User: The target is the chromosome partitioning protein ParB from Paenibacillaceae: MSVFTLKSAMEFASNDDIETWIHLVLNGEGDNVGLSKGLKNKKRYWIGPIEIETRCLDRVVGPESHMEYIEDEEWWNHNINQICKRLEDGWDMPPLIAENRNGTLSVRDGNHRLGALQKLNKEKCHIIIWDDGGVENILKF

The starting nanobody, numbered sequentially like the target, is: QLQLVESGGGLVQAGGSMRLSCAASRNIANLLMGWHRQAPGKQRELVAKIFLSYIEYADSVKGRFTISRDNTKNTVYLQMNSLKVEDTAVYYCAARDLLINENYWGQGTQVTVSS

Computed backbone of the complex, before any changes:
Amino acid sequence: MSVFTLKSAMEFASNDDIETWIHLVLNGEGDNVGLSKGLKNKKRYWIGPIEIETRCLDRVVGPESHMEYIEDEEWWNHNINQICKRLEDGWDMPPLIAENRNGTLSVRDGNHRLGALQKLNKEKCHIIIWDDGGVENILKF
Amino acid sequence: QLQLVESGGGLVQAGGSMRLSCAASRNIANLLMGWHRQAPGKQRELVAKIFLSYIEYADSVKGRFTISRDNTKNTVYLQMNSLKVEDTAVYYCAARDLLINENYWGQGTQVTVSS
Repeated sequence: MSVFTLKSAMEFASNDDIETWIHLVLNGEGDNVGLSKGLKNKKRYWIGPIEIETRCLDRVVGPESHMEYIEDEEWWNHNINQICKRLEDGWDMPPLIAENRNGTLSVRDGNHRLGALQKLNKEKCHIIIWDDGGVENILKF
Repeated sequence: QLQLVESGGGLVQAGGSMRLSCAASRNIANLLMGWHRQAPGKQRELVAKIFLSYIEYADSVKGRFTISRDNTKNTVYLQMNSLKVEDTAVYYCAARDLLINENYWGQGTQVTVSS
């Protein structure tokens, strides 16, 4: 059974163990070892998975010239189309992972999945959020 | 649209206890819920907040106040024990729907702690 699913993330979160799930998937199917290593360089404070409107997320990878990480458009479209097909086939898509940057939710893992959600006009998704100072900086009025 | 209605405020002697209630017009299970207060001449301040299993208190009330909720009744509570004169304030129920990033506030209920 794949741990790269929303169901698995929810199970780990229910046991107060979401950070284990994050590193398990980033070093596994999520294939983002660099983020896993970077996250371990200091204490992080996590909340999620929670549901959020897709429009609230800041995508930082893509073919657009203003992106933090610019990708070749043909490669981008290929990846997005594959993810769209997987979503259409009923994939239990795992949550995206974002950093809280003073109220901006910057997606650090799952930018191609976010691109697919945007292409499909999906209004909502699940996200896991971290903050360097505490969950109170995420959970604010 | 979400409506919040506070109740339970009033006059209480120092050292006493009081429980505030906040009835919500819809399900609150996945909302950030909280209590704030505003004393005369002061800014509104957080007292307590709750989201799922996460609970946080202001330092000035830790050990004396307890936030809780009953999702079946769409109600949030603030149990206030060992009340002090400085706890005198209007207490506001607040909710934030993280899904749409919108805040909601109740009308407030007066708590007056006499010496």

All structures and outcomes here come from prediction, not measurement. What does R96I+L98V do?

Model: This variant is predicted to bind more weakly. In CDR3, R96 hydrogen-bonds to the target's K140 backbone and lies against F141, while L98 only grazes the surface. Isoleucine cannot make that bond, a plausible cost, but the variant has no reliable pose.

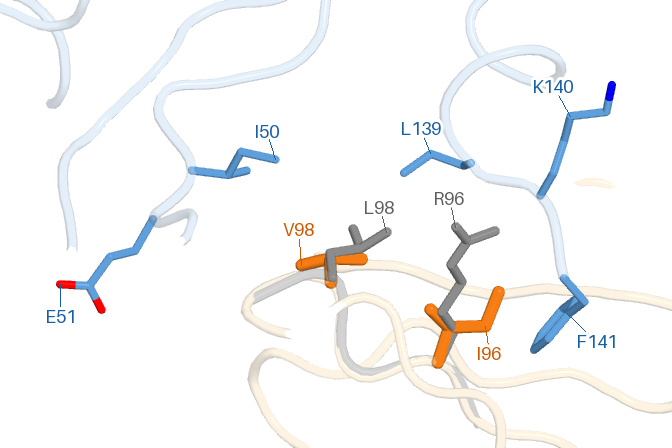
R96I+L98V overlaid on the earlier pose, with old side chains gray, new ones orange, and target residues, including K140 and F141, blue. Here and below, any dashes link polar atoms that lie close in one sampled model; a bond that most other predictions lack is treated as absent in the text.

User: What about G34D in CDR1?

Model: The modelled interaction gets weaker. G34 just brushes target F141. Aspartate's placement is uncertain, but it may crowd that ring with a charge.

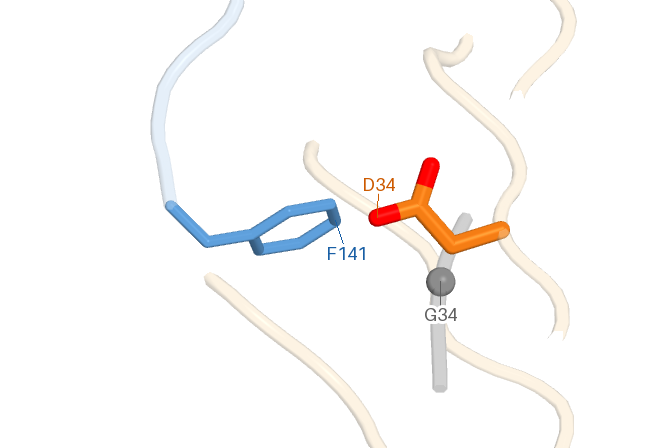
G34D beside target F141.

User: And K49H+A94L?

Model: It is inferior by the score. K49 in CDR2 hydrogen-bonds to the target's L139 backbone, and both it and A94 in CDR3 touch target F141. No dependable pose emerges; histidine may be too short, or leucine too bulky.

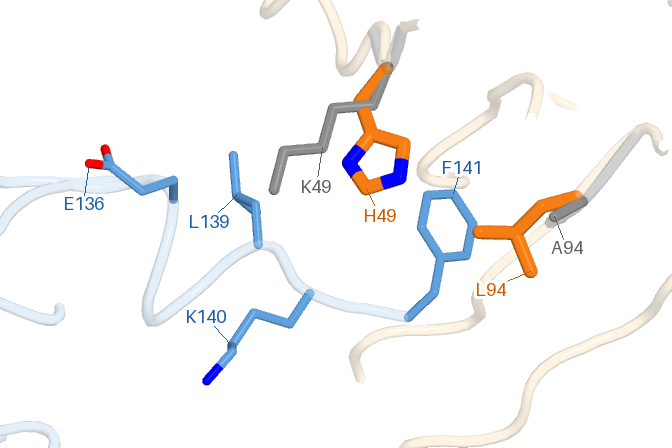
K49H+A94L overlaid on the earlier pose, near target L139 and F141.

User: How does R96N+L98E fare?

Model: It is expected to be a weaker binder. Asparagine probably cannot reach the target's K140 backbone, and glutamate would bring charge near the target's hydrophobic I50 and L139. The new contacts cannot be placed reliably.

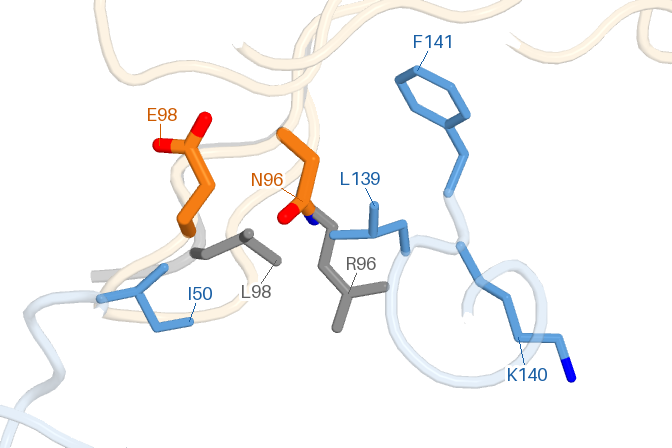
R96N+L98E overlaid on the earlier pose, near target I50, L139 and K140.

User: What happens with L32P?

Model: Predicted binding weakens. L32 in CDR1 rests against target L139, K140 and F141. Proline could lose that packing or distort the backbone, though the pose is uncertain.

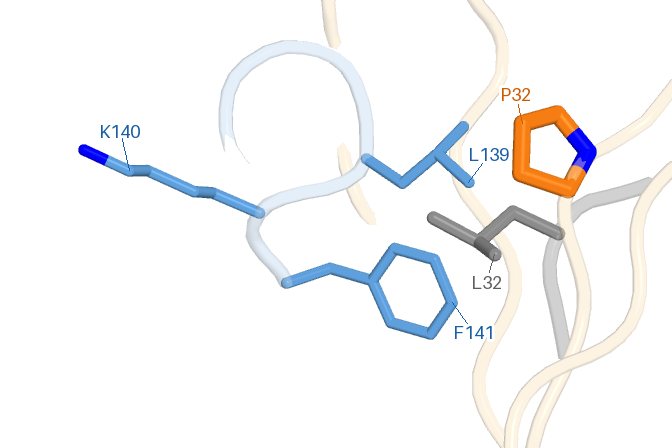
L32P beside target L139, K140 and F141.

User: And L32Y+Y54R?

Model: This is inferior by the score, so the starting sequence remains the best design so far. Y54 in CDR2 covers target V135 and L139, a nonpolar patch that may suit arginine poorly, while Y32 could crowd target F141. Without a trustworthy pose, both explanations are tentative.

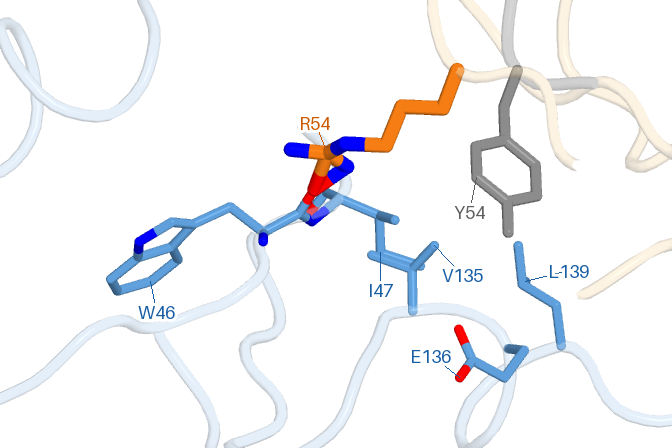
Y54R near target I47, V135 and L139.

User: What does L98F+N103Y do?

Model: It is predicted to bind more tightly and becomes the best design so far. Where L98 made glancing contacts, F98 settles against target L139. Position 103, also in CDR3, touches target F141 before and after, and binder L99 stops packing against target E53. Added hydrophobic contact may explain the gain, though the changes are not separated here.

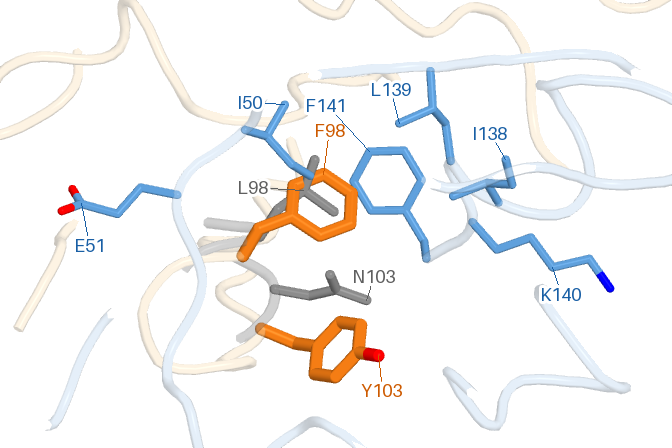
L98F+N103Y near target I50, L139 and F141.

User: How about F51V+A95W?

Model: The modelled interaction gets far weaker. F51 in CDR2 spans target I47, I50 and L139, a patch valine would probably underfill. A95 in CDR3 scarcely meets target F141, and tryptophan might not fit there. No convincing pose results.

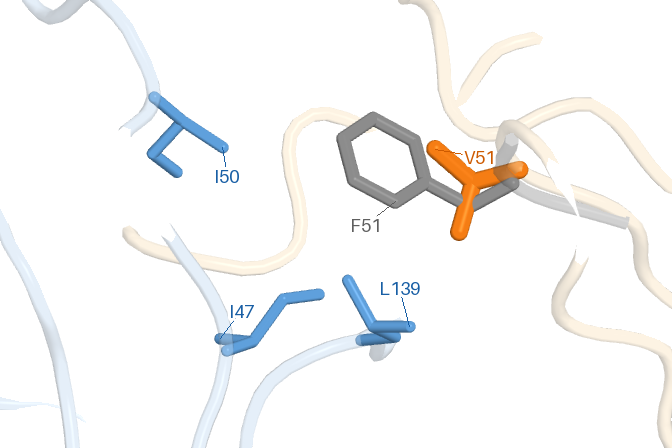
F51V overlaid on the earlier pose, near target I47, I50 and L139.

User: And E56R+L99G?

Model: This is expected to be a stronger binder, and both changes carry forward. E56 in CDR2 sat near the similarly negative target E136. R56 forms a salt bridge with it, as binder K49 now does too. G99 gives up leucine's packing against target E51, I52 and K124 and a backbone hydrogen bond to E53, which binder I100 also stops touching. Better charge pairing may outweigh these losses, or glycine may help the loop rearrange.

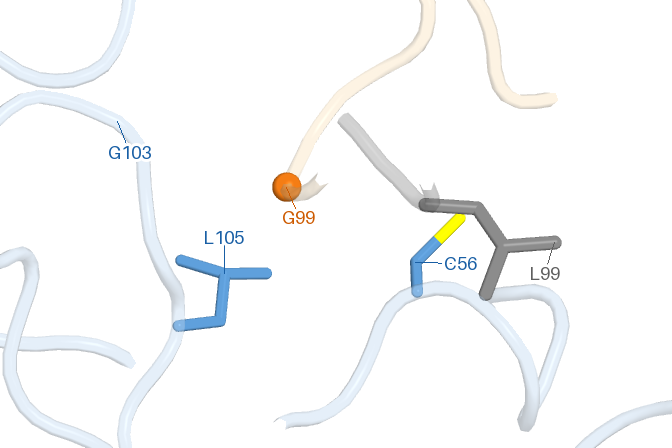
L99G near target C56, G103 and L105, with the old binder overlaid on the new pose.

User: What comes of L32Y+A94F?

Model: It is predicted to bind more weakly. Y32 gains a hydrogen bond to the target's L139 backbone, but F94 has no lasting contact and the pose shifts. Target F141 trades framework H36 and L46 for binder F51 and Y54, and the binder's K49 loses its salt bridge. The larger rings probably displace F141 from its pocket.

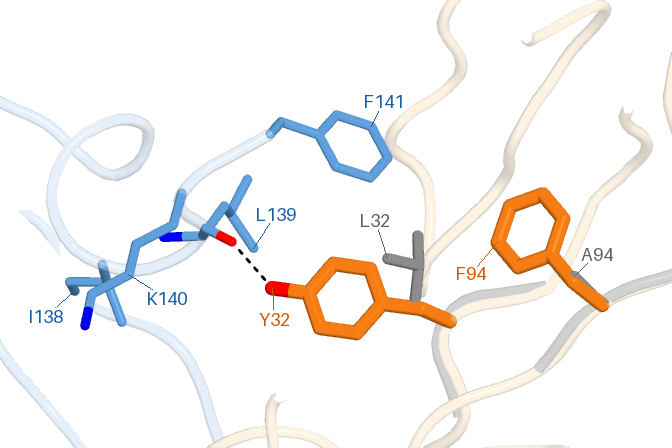
L32Y+A94F near target L139 and F141, with the old binder overlaid on the new pose.

User: What about M33T+R96I?

Model: It is far inferior by the score. R96 at this stage bonds to the backbones of target I138 and K140, while M33 in CDR1 only skims target F141. The new pose is unresolved. Every variant replacing R96 has fared worse, suggesting its bonds matter, although each carried a second change.

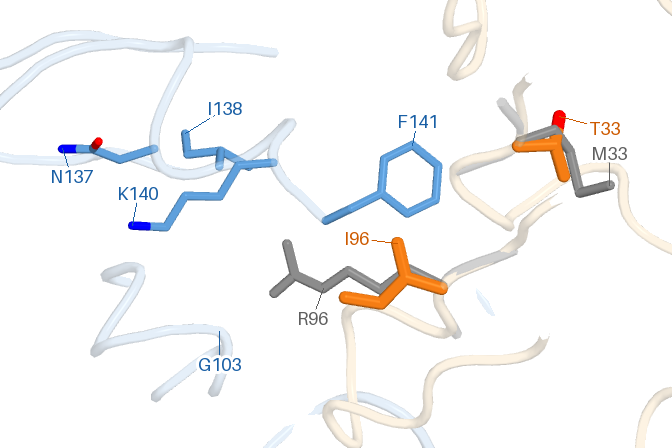
M33T+R96I overlaid on the earlier pose, near target I138, K140 and F141.

User: And G34F?

Model: A much weaker binder is expected. The slight contact with target F141 gives way to no credible pose. Since both aspartate and phenylalanine do worse than glycine, space is probably the constraint.

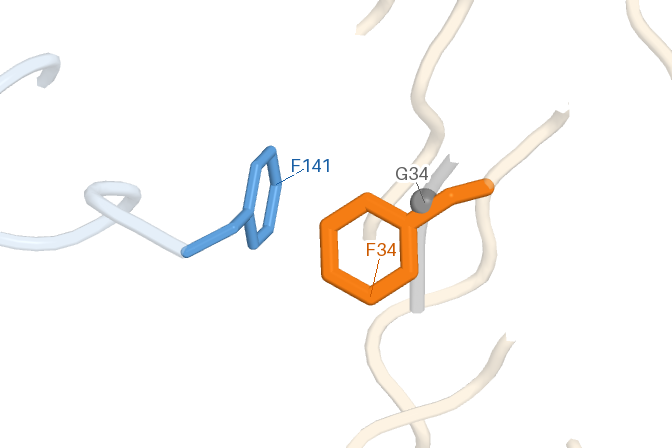
G34F beside target F141.

User: How does L52G in CDR2 fare?

Model: The modelled interaction gets stronger, making this the best design so far. Most contact with target I50 at this position disappears, but binder N30, R56 and F98 gain packing against target E53, L139 and C56, respectively. Binder R96 loses its bond to target I138. Glycine may let the loops settle differently; the local contacts alone do not explain the gain.

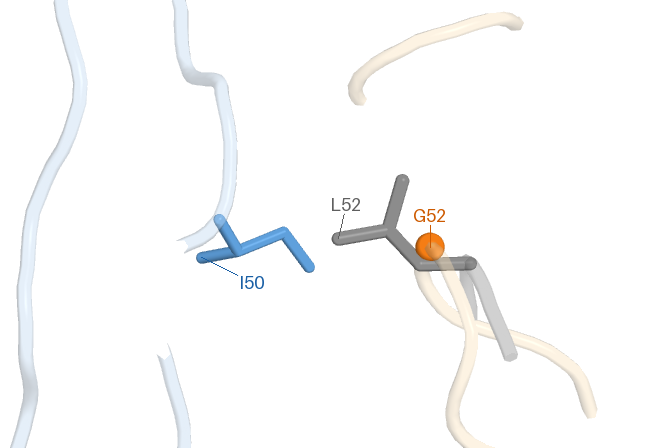
L52G beside target I50.

User: What does the reversion Y103N do?

Model: It is superior by the score and is kept. Either side chain touches target F141, but binder F98 now reaches target L105, and binder N101 bonds to the target's N102 backbone and touches G103. The smaller residue may let CDR3 sit closer. This hints that L98F drove the earlier paired gain, though the surrounding sequence differed.

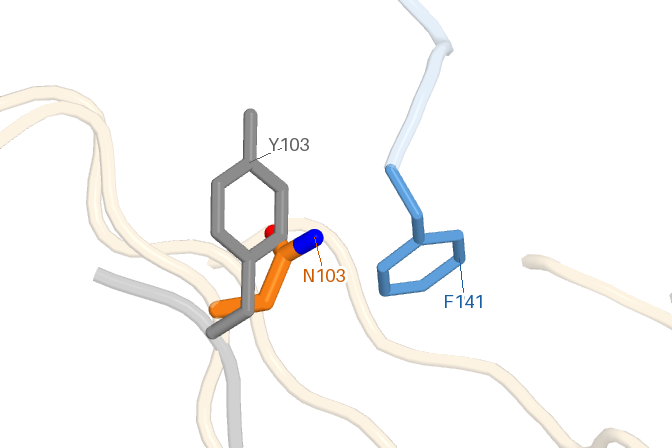
Y103N beside target F141.

User: And N30D+G52L?

Model: Binding is predicted to be weaker. N30 in CDR1 hydrogen-bonds to the target's E51 backbone. D30 instead bonds to the target's E53 backbone and forms a salt bridge with K124, but lies near E53's negative charge. L52 regains target I50, while binder F51 loses target I47, and binder Y54 loses target I50 and a bond to the G48 backbone. Either repulsion or disturbed CDR2 packing could be responsible.

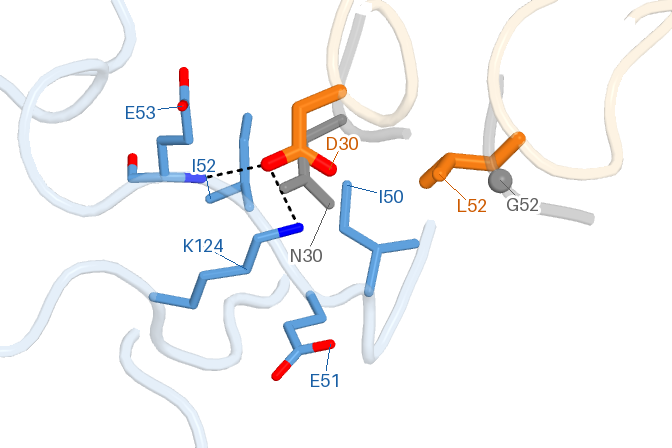
N30D+G52L near target I50, E51, E53 and K124.

User: What about N30D+G99A?

Model: The modelled interaction gets weaker. D30 again pairs with target K124, but loses the backbone bond to target E51 and sits near its charge. A99 presses against target R55 and C56, which glycine only grazed, while binder Y54 loses target L139. Both D30 variants suggest this acidic stretch disfavors aspartate, but neither isolates it.

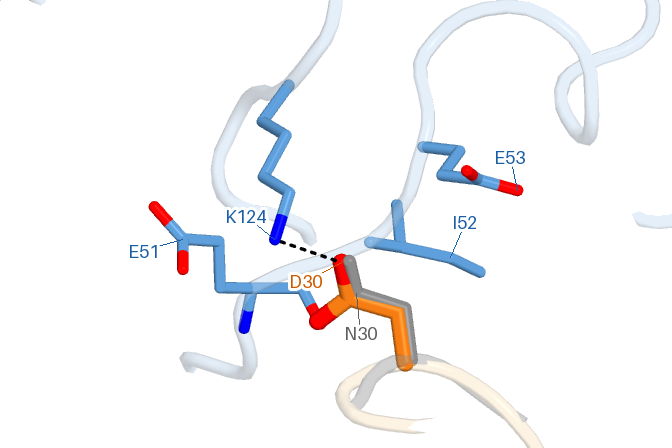
N30D near target E51, I52, E53 and K124.

User: Which design is best overall, and what does this target want?

Model: The best carries L52G+E56R+L98F+L99G and is predicted to bind far more tightly than the start, with a confidently modelled interface: QLQLVESGGGLVQAGGSMRLSCAASRNIANLLMGWHRQAPGKQRELVAKIFGSYIRYADSVKGRFTISRDNTKNTVYLQMNSLKVEDTAVYYCAARDFGINENYWGQGTQVTVSS

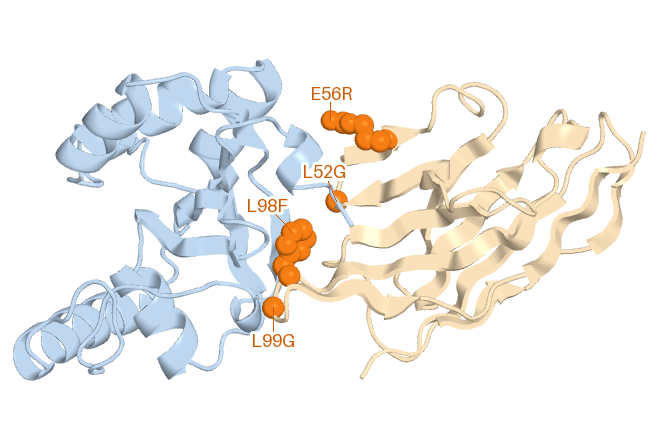
The final complex, with the target pale blue, the binder pale orange and side chains that differ from the start as orange spheres.

The predictions favor a pocket for target F141, lined by binder L32, H36, L46, K49, A94, R96 and N103, with the long K49 and R96 side chains bonding to the target's backbone. They favor aromatic F51 and Y54 over target I47, I50 and L139, and F98 against target I52, C56 and L105. The preferred design also has positive R56 facing target E136, neutral N30 beside target E51, and glycines at 52 and 99.

They disfavor proline at 32, bulk or negative charge at 34, and tyrosine at 103. Less certainly, because the changes came in pairs, they disfavor enlarging L32 or A94, shortening F51 or R96, and placing an acid at 30.